# Minibinder mutations against a Peptoniphilaceae flavodoxin

Target flavodoxin sequence: MKKVNIIYWTGTGNTEIMANAMGKGAEGAGAEVKIIEVGQATEDDVKSVNNIAFGCPAMGAEELEETEMRPFMDKVNSLLAGKNVVIFGSYEWADGEWMRSWQDEIMATGCKLIADGFIAYDSPDEDAIDECESLGKDLANA

Starting minibinder sequence, 63 residues: REWYPIEDAEINVNGELYVAETEVDDKGYMLLKMPGIPREVKKAFYEEMKEYAKKNKLKLIQQ

A model of the two together, with the target as the first chain:
Amino acid sequence: MKKVNIIYWTGTGNTEIMANAMGKGAEGAGAEVKIIEVGQATEDDVKSVNNIAFGCPAMGAEELEETEMRPFMDKVNSLLAGKNVVIFGSYEWADGEWMRSWQDEIMATGCKLIADGFIAYDSPDEDAIDECESLGKDLANA
Amino acid sequence: REWYPIEDAEINVNGELYVAETEVDDKGYMLLKMPGIPREVKKAFYEEMKEYAKKNKLKLIQQ
Repeated sequence: MKKVNIIYWTGTGNTEIMANAMGKGAEGAGAEVKIIEVGQATEDDVKSVNNIAFGCPAMGAEELEETEMRPFMDKVNSLLAGKNVVIFGSYEWADGEWMRSWQDEIMATGCKLIADGFIAYDSPDEDAIDECESLGKDLANA
Repeated sequence: REWYPIEDAEINVNGELYVAETEVDDKGYMLLKMPGIPREVKKAFYEEMKEYAKKNKLKLIQQ
């Protein structure tokens, strides 16, 4: 059975909606899915799977969330080589800089990034939810 | 996470007055609630408010 872990940070719930949609897509493709808030995630949640997604909304300064997500990524980036990875997040006024920077960082780990980091404006609309589900399916089948 | 209101913020852009509610959480994050405000004005709101957030040791987030 394929396993997909989805590890995310959320402030007001928009990135959580994306994570849940992504999990639904991966389950629909037959994967065993675990959706974990980053504050509850461990290195073993990364080590134990080959297919993994990370989610974080834009912060005000267009960086990863600094108290939980940034330290977690610093800790687990060395575990990503050879894994299939998706990254995603919501935004309200970002120009995408946080996601482009994060994508460059993730690519440098030696992972296989399934698609360009996916961003959704504000509360994810039907098209954004469909794309999250599609990415979840692609990740499960990678 | 629970968000608590603080005072409203105001900005004038191109002769139009915009008002946003501001909220904070117990971890020092601050958000601007800007329903109905155009996206390009939201960025101007952020730029106006980031000095306020810095002075009060708050970190602005996007929703």

The site lay mostly in the target's loops. It included the stretch from W9 to N14, the loop from P57 to E62 with the nearby E65, E66 and T67, the segment from S90 to A94, and Y121 and D122. It offered a mixture of aromatic rings, acidic side chains and exposed backbone.

In the starting design, the binder's helix presented R39, K42, K43 and Y46 to the region around target E92 and W93. The binder's C-terminal tail ran along target A58 to G60, and binder Y29, on the third strand, rested against target W9, M59 and E65. All structures and binding outcomes here were computed, and none came from an assay.

## 1. R39K

Predicted binding after R39K was on par with that of the starting design. On the binder's helix, R39 had hydrogen-bonded to the backbone of target A94 and leaned on Y121. Lysine kept the charge and the hydrogen bond but lay against target W93 instead, while binder Q62 lost a backbone hydrogen bond to target A58. The mutation was not kept.

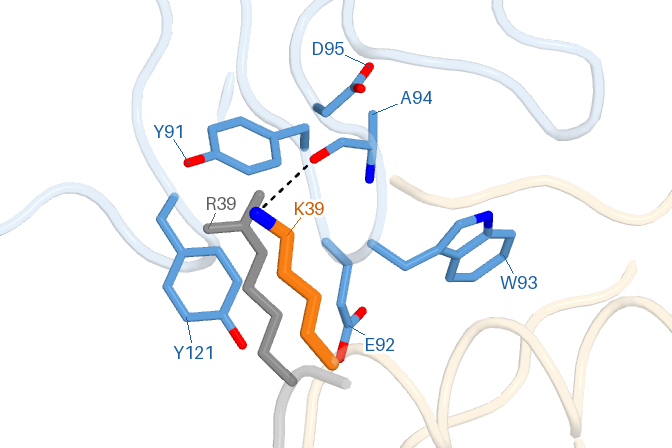
R39K, with the old side chain in gray, the new one in orange, and target residues including W93, A94 and Y121 in blue. These views use one predicted model apiece and draw its polar contacts as dashes; some don't hold up in repeat predictions, and the text doesn't count them.

## 2. K50I

Next came K50I, which improved modelled binding. The lysine, farther along the binder's helix, had made no lasting contact with the target, whereas isoleucine settled against target G60 and A61. These small residues leave a surface that probably suited a compact hydrophobic group. Binder Y46 also switched its hydrogen bond from target G60 to E92, and binder R1 left target W9 and G11. This mutant became the best design so far.

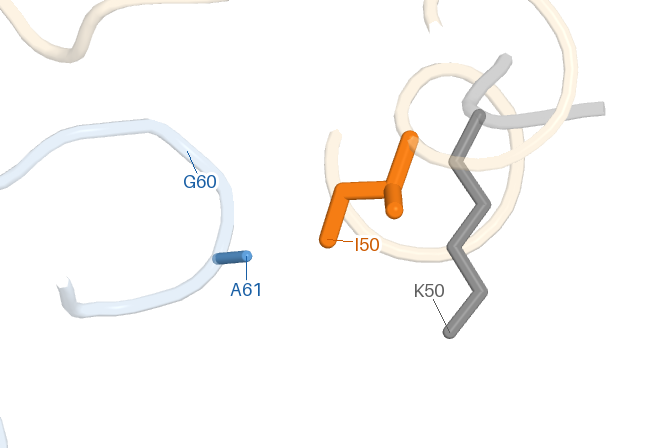
K50I beside target G60 and A61.

## 3. I61T

The I61T mutant looked like a wash in the predictions. In the best design so far, I61 of the binder's tail touched target W9, G11 and M59. The smaller, more polar threonine reached only M59, suggesting that the wider contact added little. Isoleucine stayed.

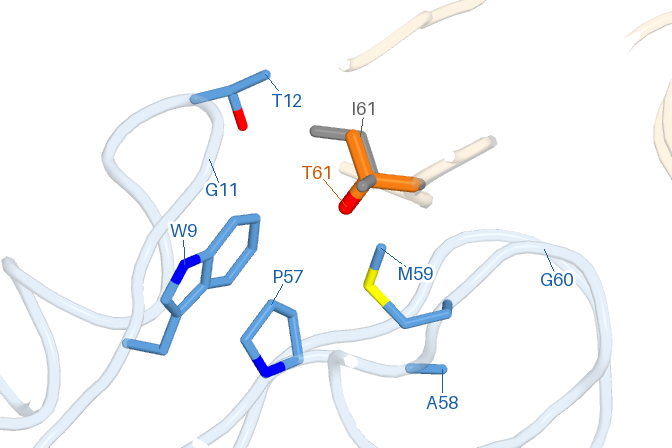
I61T with target residues including W9, G11 and M59.

## 4. K59L

The computed interaction between the target and the K59L variant was essentially unaffected. Binder K59, in the tail, had lain against target E66 and T67, and leucine retained only the E66 contact. A positive charge seemed dispensable here despite the acidic neighbor. The mutation was not carried forward.

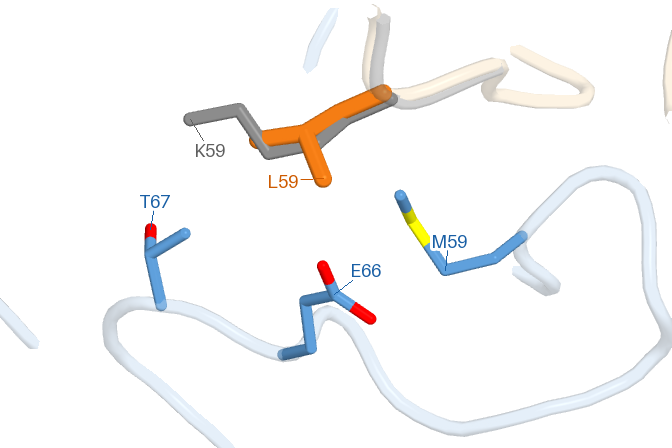
K59L near target M59, E66 and T67.

## 5. Y29M

The predicted effect of Y29M on binding was unfavorable. Binder Y29 had rested on target W9, M59 and E65 and hydrogen-bonded to E65 and T67. Methionine, with neither ring nor hydroxyl, touched only E65. Binder I50 also lost target A61, and a salt bridge gained between binder K59 and target E66 evidently did not compensate. Tyrosine was retained.

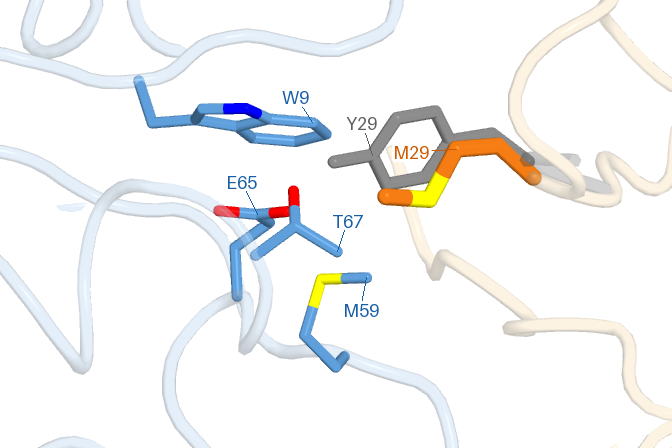
Y29M among target W9, M59, E65 and T67.

## 6. L60Y

L60Y amounted to a predicted setback. Both residues at this tail position touched target G60 and formed the same backbone hydrogen bond with it, so the local contacts did not explain the result. Elsewhere, binder I50 lost target A61 and binder Q62 lost its packing against target M59, perhaps because the larger ring disturbed its neighbors. Leucine stayed.

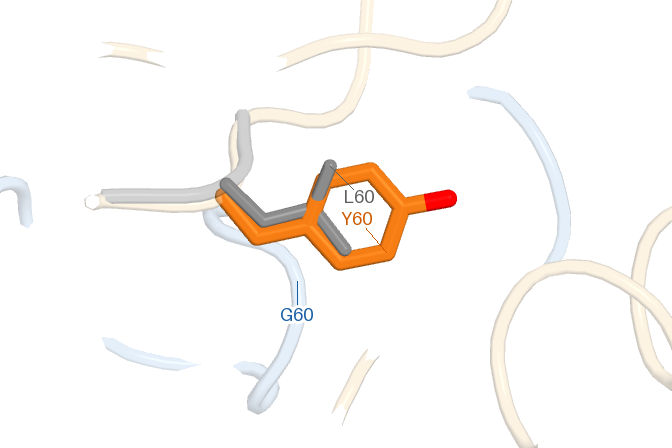
L60Y next to target G60.

## 7. R39L

Modelled binding after R39L was about level with that of the best design so far. Binder R39 had hydrogen-bonded to the backbone of target W93 and A94 and touched Y121. Leucine gave up those bonds and lay against W93 and Y121, so nonpolar contact may have offset the loss. The design still carried K50I alone.

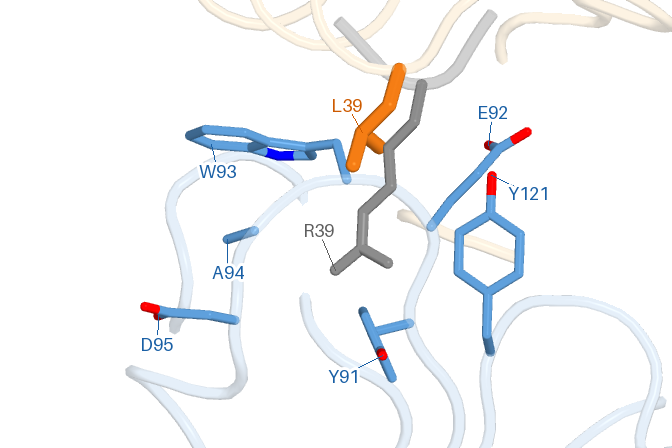
R39L with target residues including W93, A94 and Y121.

## 8. A44L

Then came A44L, which greatly improved predicted binding. Neither residue at this helix position held a contact with the target, so the effect appeared indirect, possibly through the binder's own packing or the seating of its helix. Binder E47 and I50 gained contact with target W93, and binder R39 gained a hydrogen bond to target Y91 while losing one to A94. Binder L60 no longer nestled against target G60, and binder Q62 lost a hydrogen bond to target M59. A44L/K50I became the best design so far.

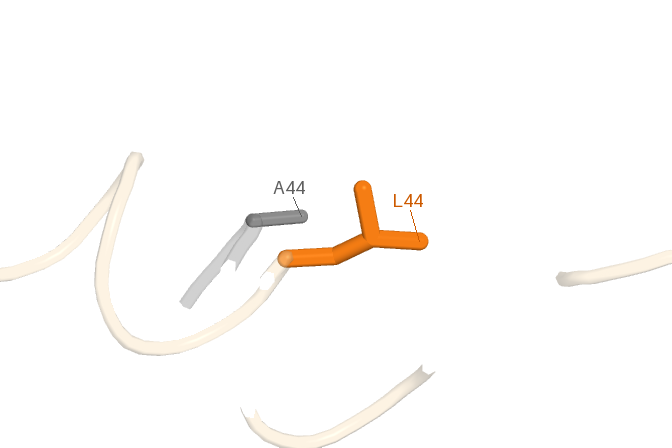
A44L, with no target residue close enough to be drawn.

## 9. R39M

The R39M mutant looked like a large step backward in the predictions. Methionine touched target W93 and Y121 but lacked arginine's hydrogen bond to Y91. Binder K42 lost its salt bridge to target D122, and binder E47 and I50 came off target W93, although binder R1 and K42 found new hydrogen bonds. Lysine and leucine had been tolerated here before A44L, so arginine may have become important only once it reached target Y91.

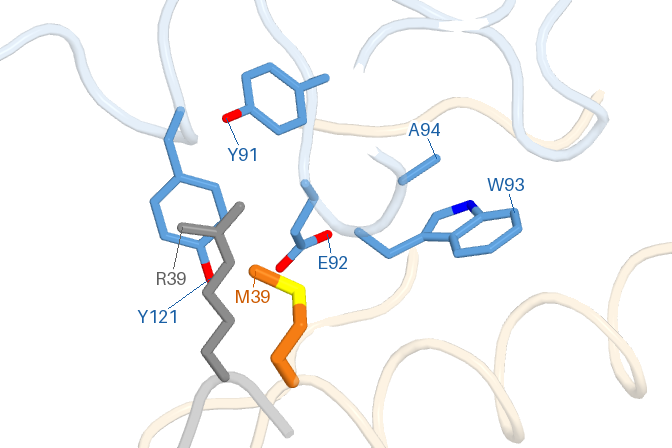
R39M with target residues including Y91, W93 and Y121.

## 10. W3F

The modelled interaction between the target and the W3F variant was largely unchanged. In the best design so far, this residue of the binder's N-terminal loop only grazed target G11, and phenylalanine did the same. Ring size seemed to matter little at this edge of the interface, and tryptophan stayed.

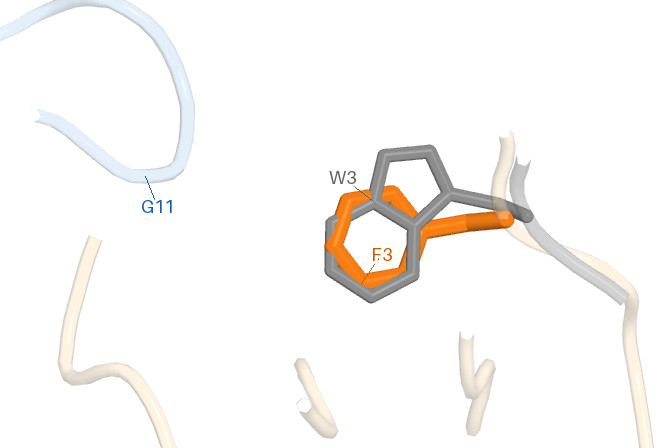
W3F near target G11.

## 11. E48K

The computed effect of E48K on binding was strongly unfavorable. Neither residue at this helix position made a persistent contact with the target. Binder L60 regained its packing against target G60 and binder Q63 lost target E92, small shifts that did not explain so large a drop. The charge reversal may have upset interactions within the binder. Glutamate was retained.

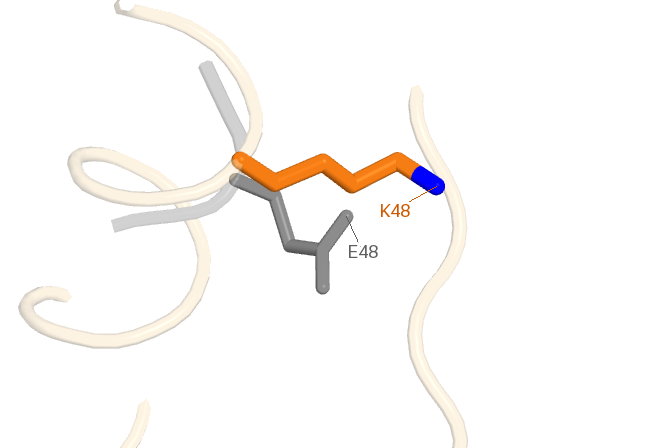
E48K, with no target residue near enough to appear.

## 12. I50L

I50L was a major predicted setback. Leucine still covered target G60 and A61 but missed W93, as did binder E47. Binder R39 moved from target Y91 to W93 and A94, and binder Q62 lost its hydrogen bond to target G60. Since leucine and isoleucine are equal in size and differ in branching, shape probably mattered as well as hydrophobicity. Isoleucine stayed.

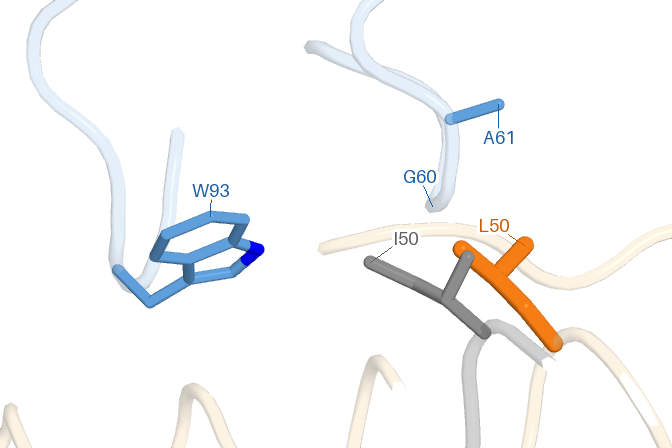
I50L beside target G60, A61 and W93.

## 13. Y29K

Predicted binding after Y29K was worse than that of the best design so far. Lysine still lay along target W9, M59 and E65, and replaced tyrosine's hydrogen bonds to E65 and T67 with salt bridges to E65 and E66. Binder K59 lost target T67. Together with Y29M, this suggested that a rigid ring bearing a hydroxyl suited the patch better than a flexible chain, even one of complementary charge. The mutation was dropped.

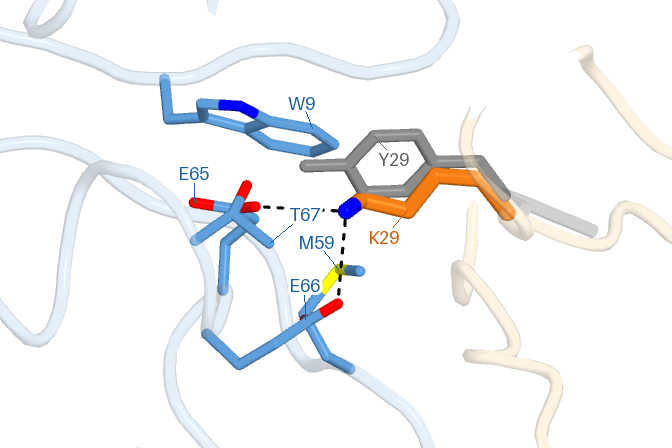
Y29K among target W9, M59, E65, E66 and T67.

## 14. Q62T

Q62T followed, and it sharply worsened modelled binding. From the binder's tail, Q62 had touched target A58, Y91 and W93 and hydrogen-bonded to target E62 and the backbone of G60, E92 and W93. Threonine kept the main-chain bonds to target A58 and E92, but its side chain reached only A58 to G60. It was apparently too short to bridge both loops. The links from binder R39 to target Y91 and binder K42 to target D122 also disappeared. Glutamine stayed.

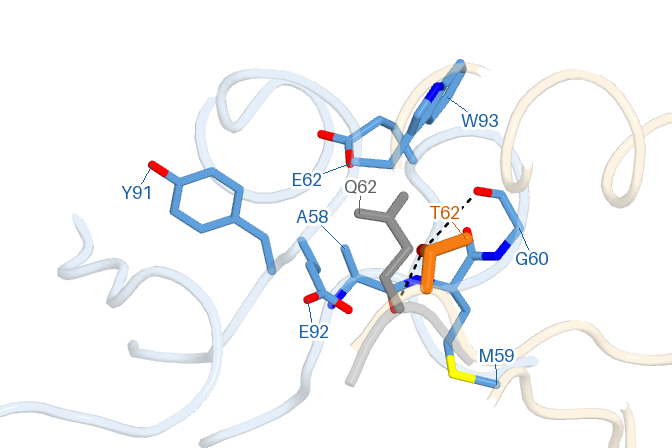
Q62T with target residues including A58, G60, E62, E92 and W93.

## 15. K43Y

The K43Y mutant looked far poorer in the predictions. On the binder's helix, K43 had lain against target W93, a favorable kind of pairing for lysine's long chain and positive charge. Tyrosine lost that contact and merely brushed target A94, suggesting that its ring could not take the same place. Binder R39 also lost target Y91, and binder Q63 lost target E92. Lysine was retained.

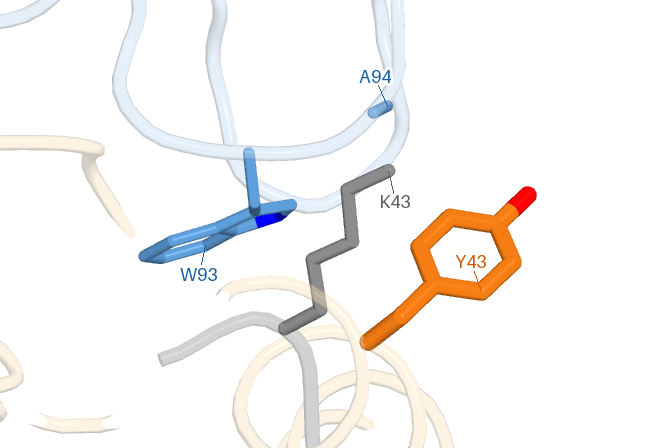
K43Y near target W93 and A94.

## 16. Q62I

The predicted interaction between the target and the Q62I variant suffered badly. Isoleucine preserved the main-chain bonds to target A58 and E92 and touched A58, M59, G60 and W93, but its side chain could form no hydrogen bonds. Among other shifts, binder K42 lost target D122 and binder I50 lost target A61. Taken with Q62T, this implied a need for both reach and a polar tip. The mutation was dropped.

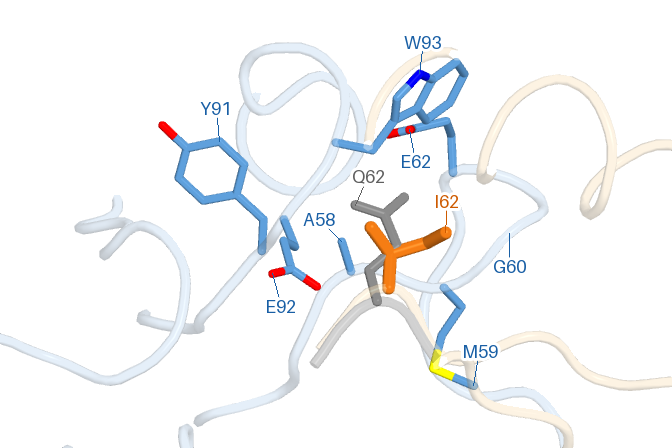
Q62I with target residues including A58, M59, G60 and W93.

## 17. I50K

The modelled effect of I50K, which restored the starting residue while keeping A44L, was strongly unfavorable. Lysine only skimmed target G60 and A61 and did not reach W93. Binder E47 also lost target W93, binder Y29 lost target M59, and binder Q62 lost its hydrogen bond to target G60. Isoleucine appeared to help seat the wider interface, and it stayed.

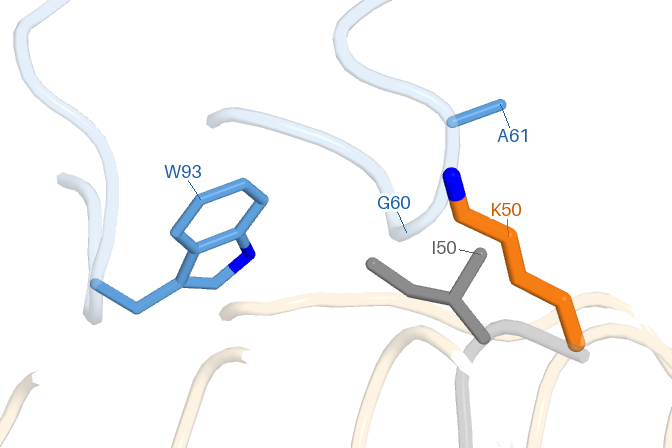
I50K beside target G60, A61 and W93.

## 18. Y46R

Y46R came out as a large computed setback. Binder Y46, on the helix, had hydrogen-bonded to target E92 and rested against E92 and W93. Arginine kept only the W93 contact and formed no salt bridge despite the nearby glutamates. Binder E47 and I50 both lost target W93, and binder Q62 lost its bond to target G60, so the tyrosine may have organized its neighbors. It was retained.

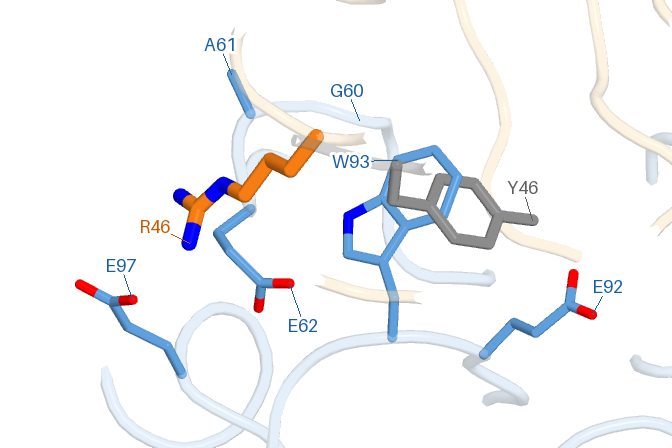
Y46R with target residues including E62, E92, W93 and E97.

## 19. Y46I

Binding after Y46I was predicted to be worse than that of the best design so far. Isoleucine touched target W93 but lost tyrosine's hold on E92. Binder R39 left target Y91 and Y121, and binder K42 lost its packing against target E92. Binder L32 and M34 gained contact with target W93, which may explain why the cost was smaller than with arginine. Tyrosine stayed.

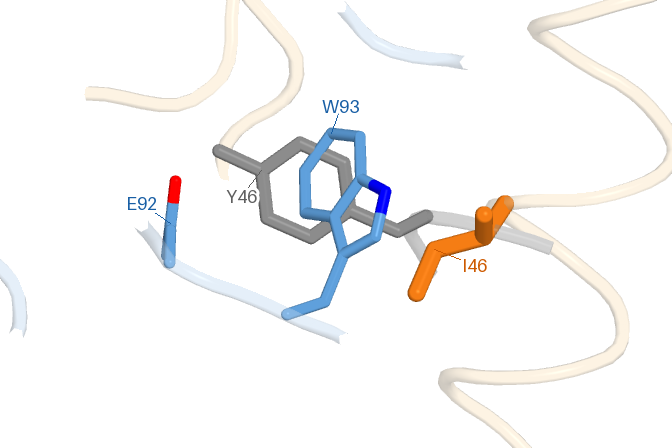
Y46I next to target E92 and W93.

## Final design

The best design overall was A44L/K50I. Its predicted binding was far better than that of the starting design, and its interface was modelled with confidence.

Final sequence: REWYPIEDAEINVNGELYVAETEVDDKGYMLLKMPGIPREVKKLFYEEMIEYAKKNKLKLIQQ

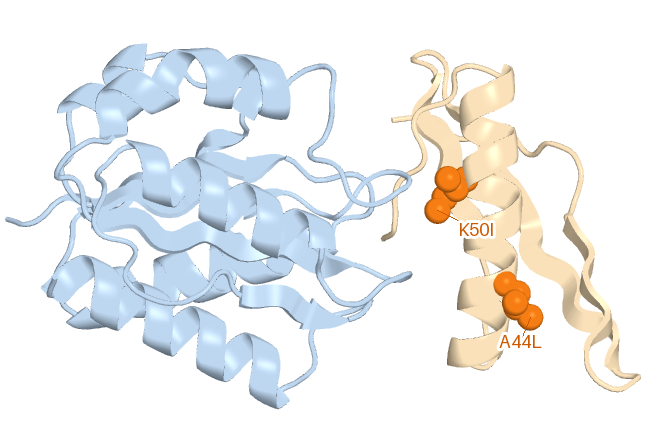
The whole final complex, with the target in pale blue, the binder in pale orange, and the side chains changed by A44L/K50I as orange spheres.

## What the predictions favored

The predictions favored a binder helix that gathered K43, Y46, E47 and I50 around target W93. Binder position 50 did best with isoleucine, which also covered target G60 and A61, and neither leucine nor lysine could replace it. Position 46 favored tyrosine, which also hydrogen-bonded to target E92, while position 43 favored lysine over tyrosine. Binder K42 formed salt bridges with target E92 and D122, though it was never mutated. With L44 present, arginine was much preferred to methionine at binder position 39, where it bonded to target Y91.

Outside the helix, binder position 62 favored glutamine, whose amide linked the target loops carrying G60 and W93. Binder position 29 favored tyrosine, with its ring against target W9 and M59 and its hydrogen bonds to E65 and T67. Binder positions 3, 59 and 61 each tolerated the one substitution tried.

Binder residues without target contacts mattered too, with leucine strongly favored over alanine at 44 and glutamate over lysine at 48. The predictions argued against adding positive charge simply because the site was acidic, as Y29K, Y46R, E48K and I50K all fared worse. They also argued against trading the hydrogen-bonding side chains at binder positions 29, 46 and 62 for purely hydrophobic ones.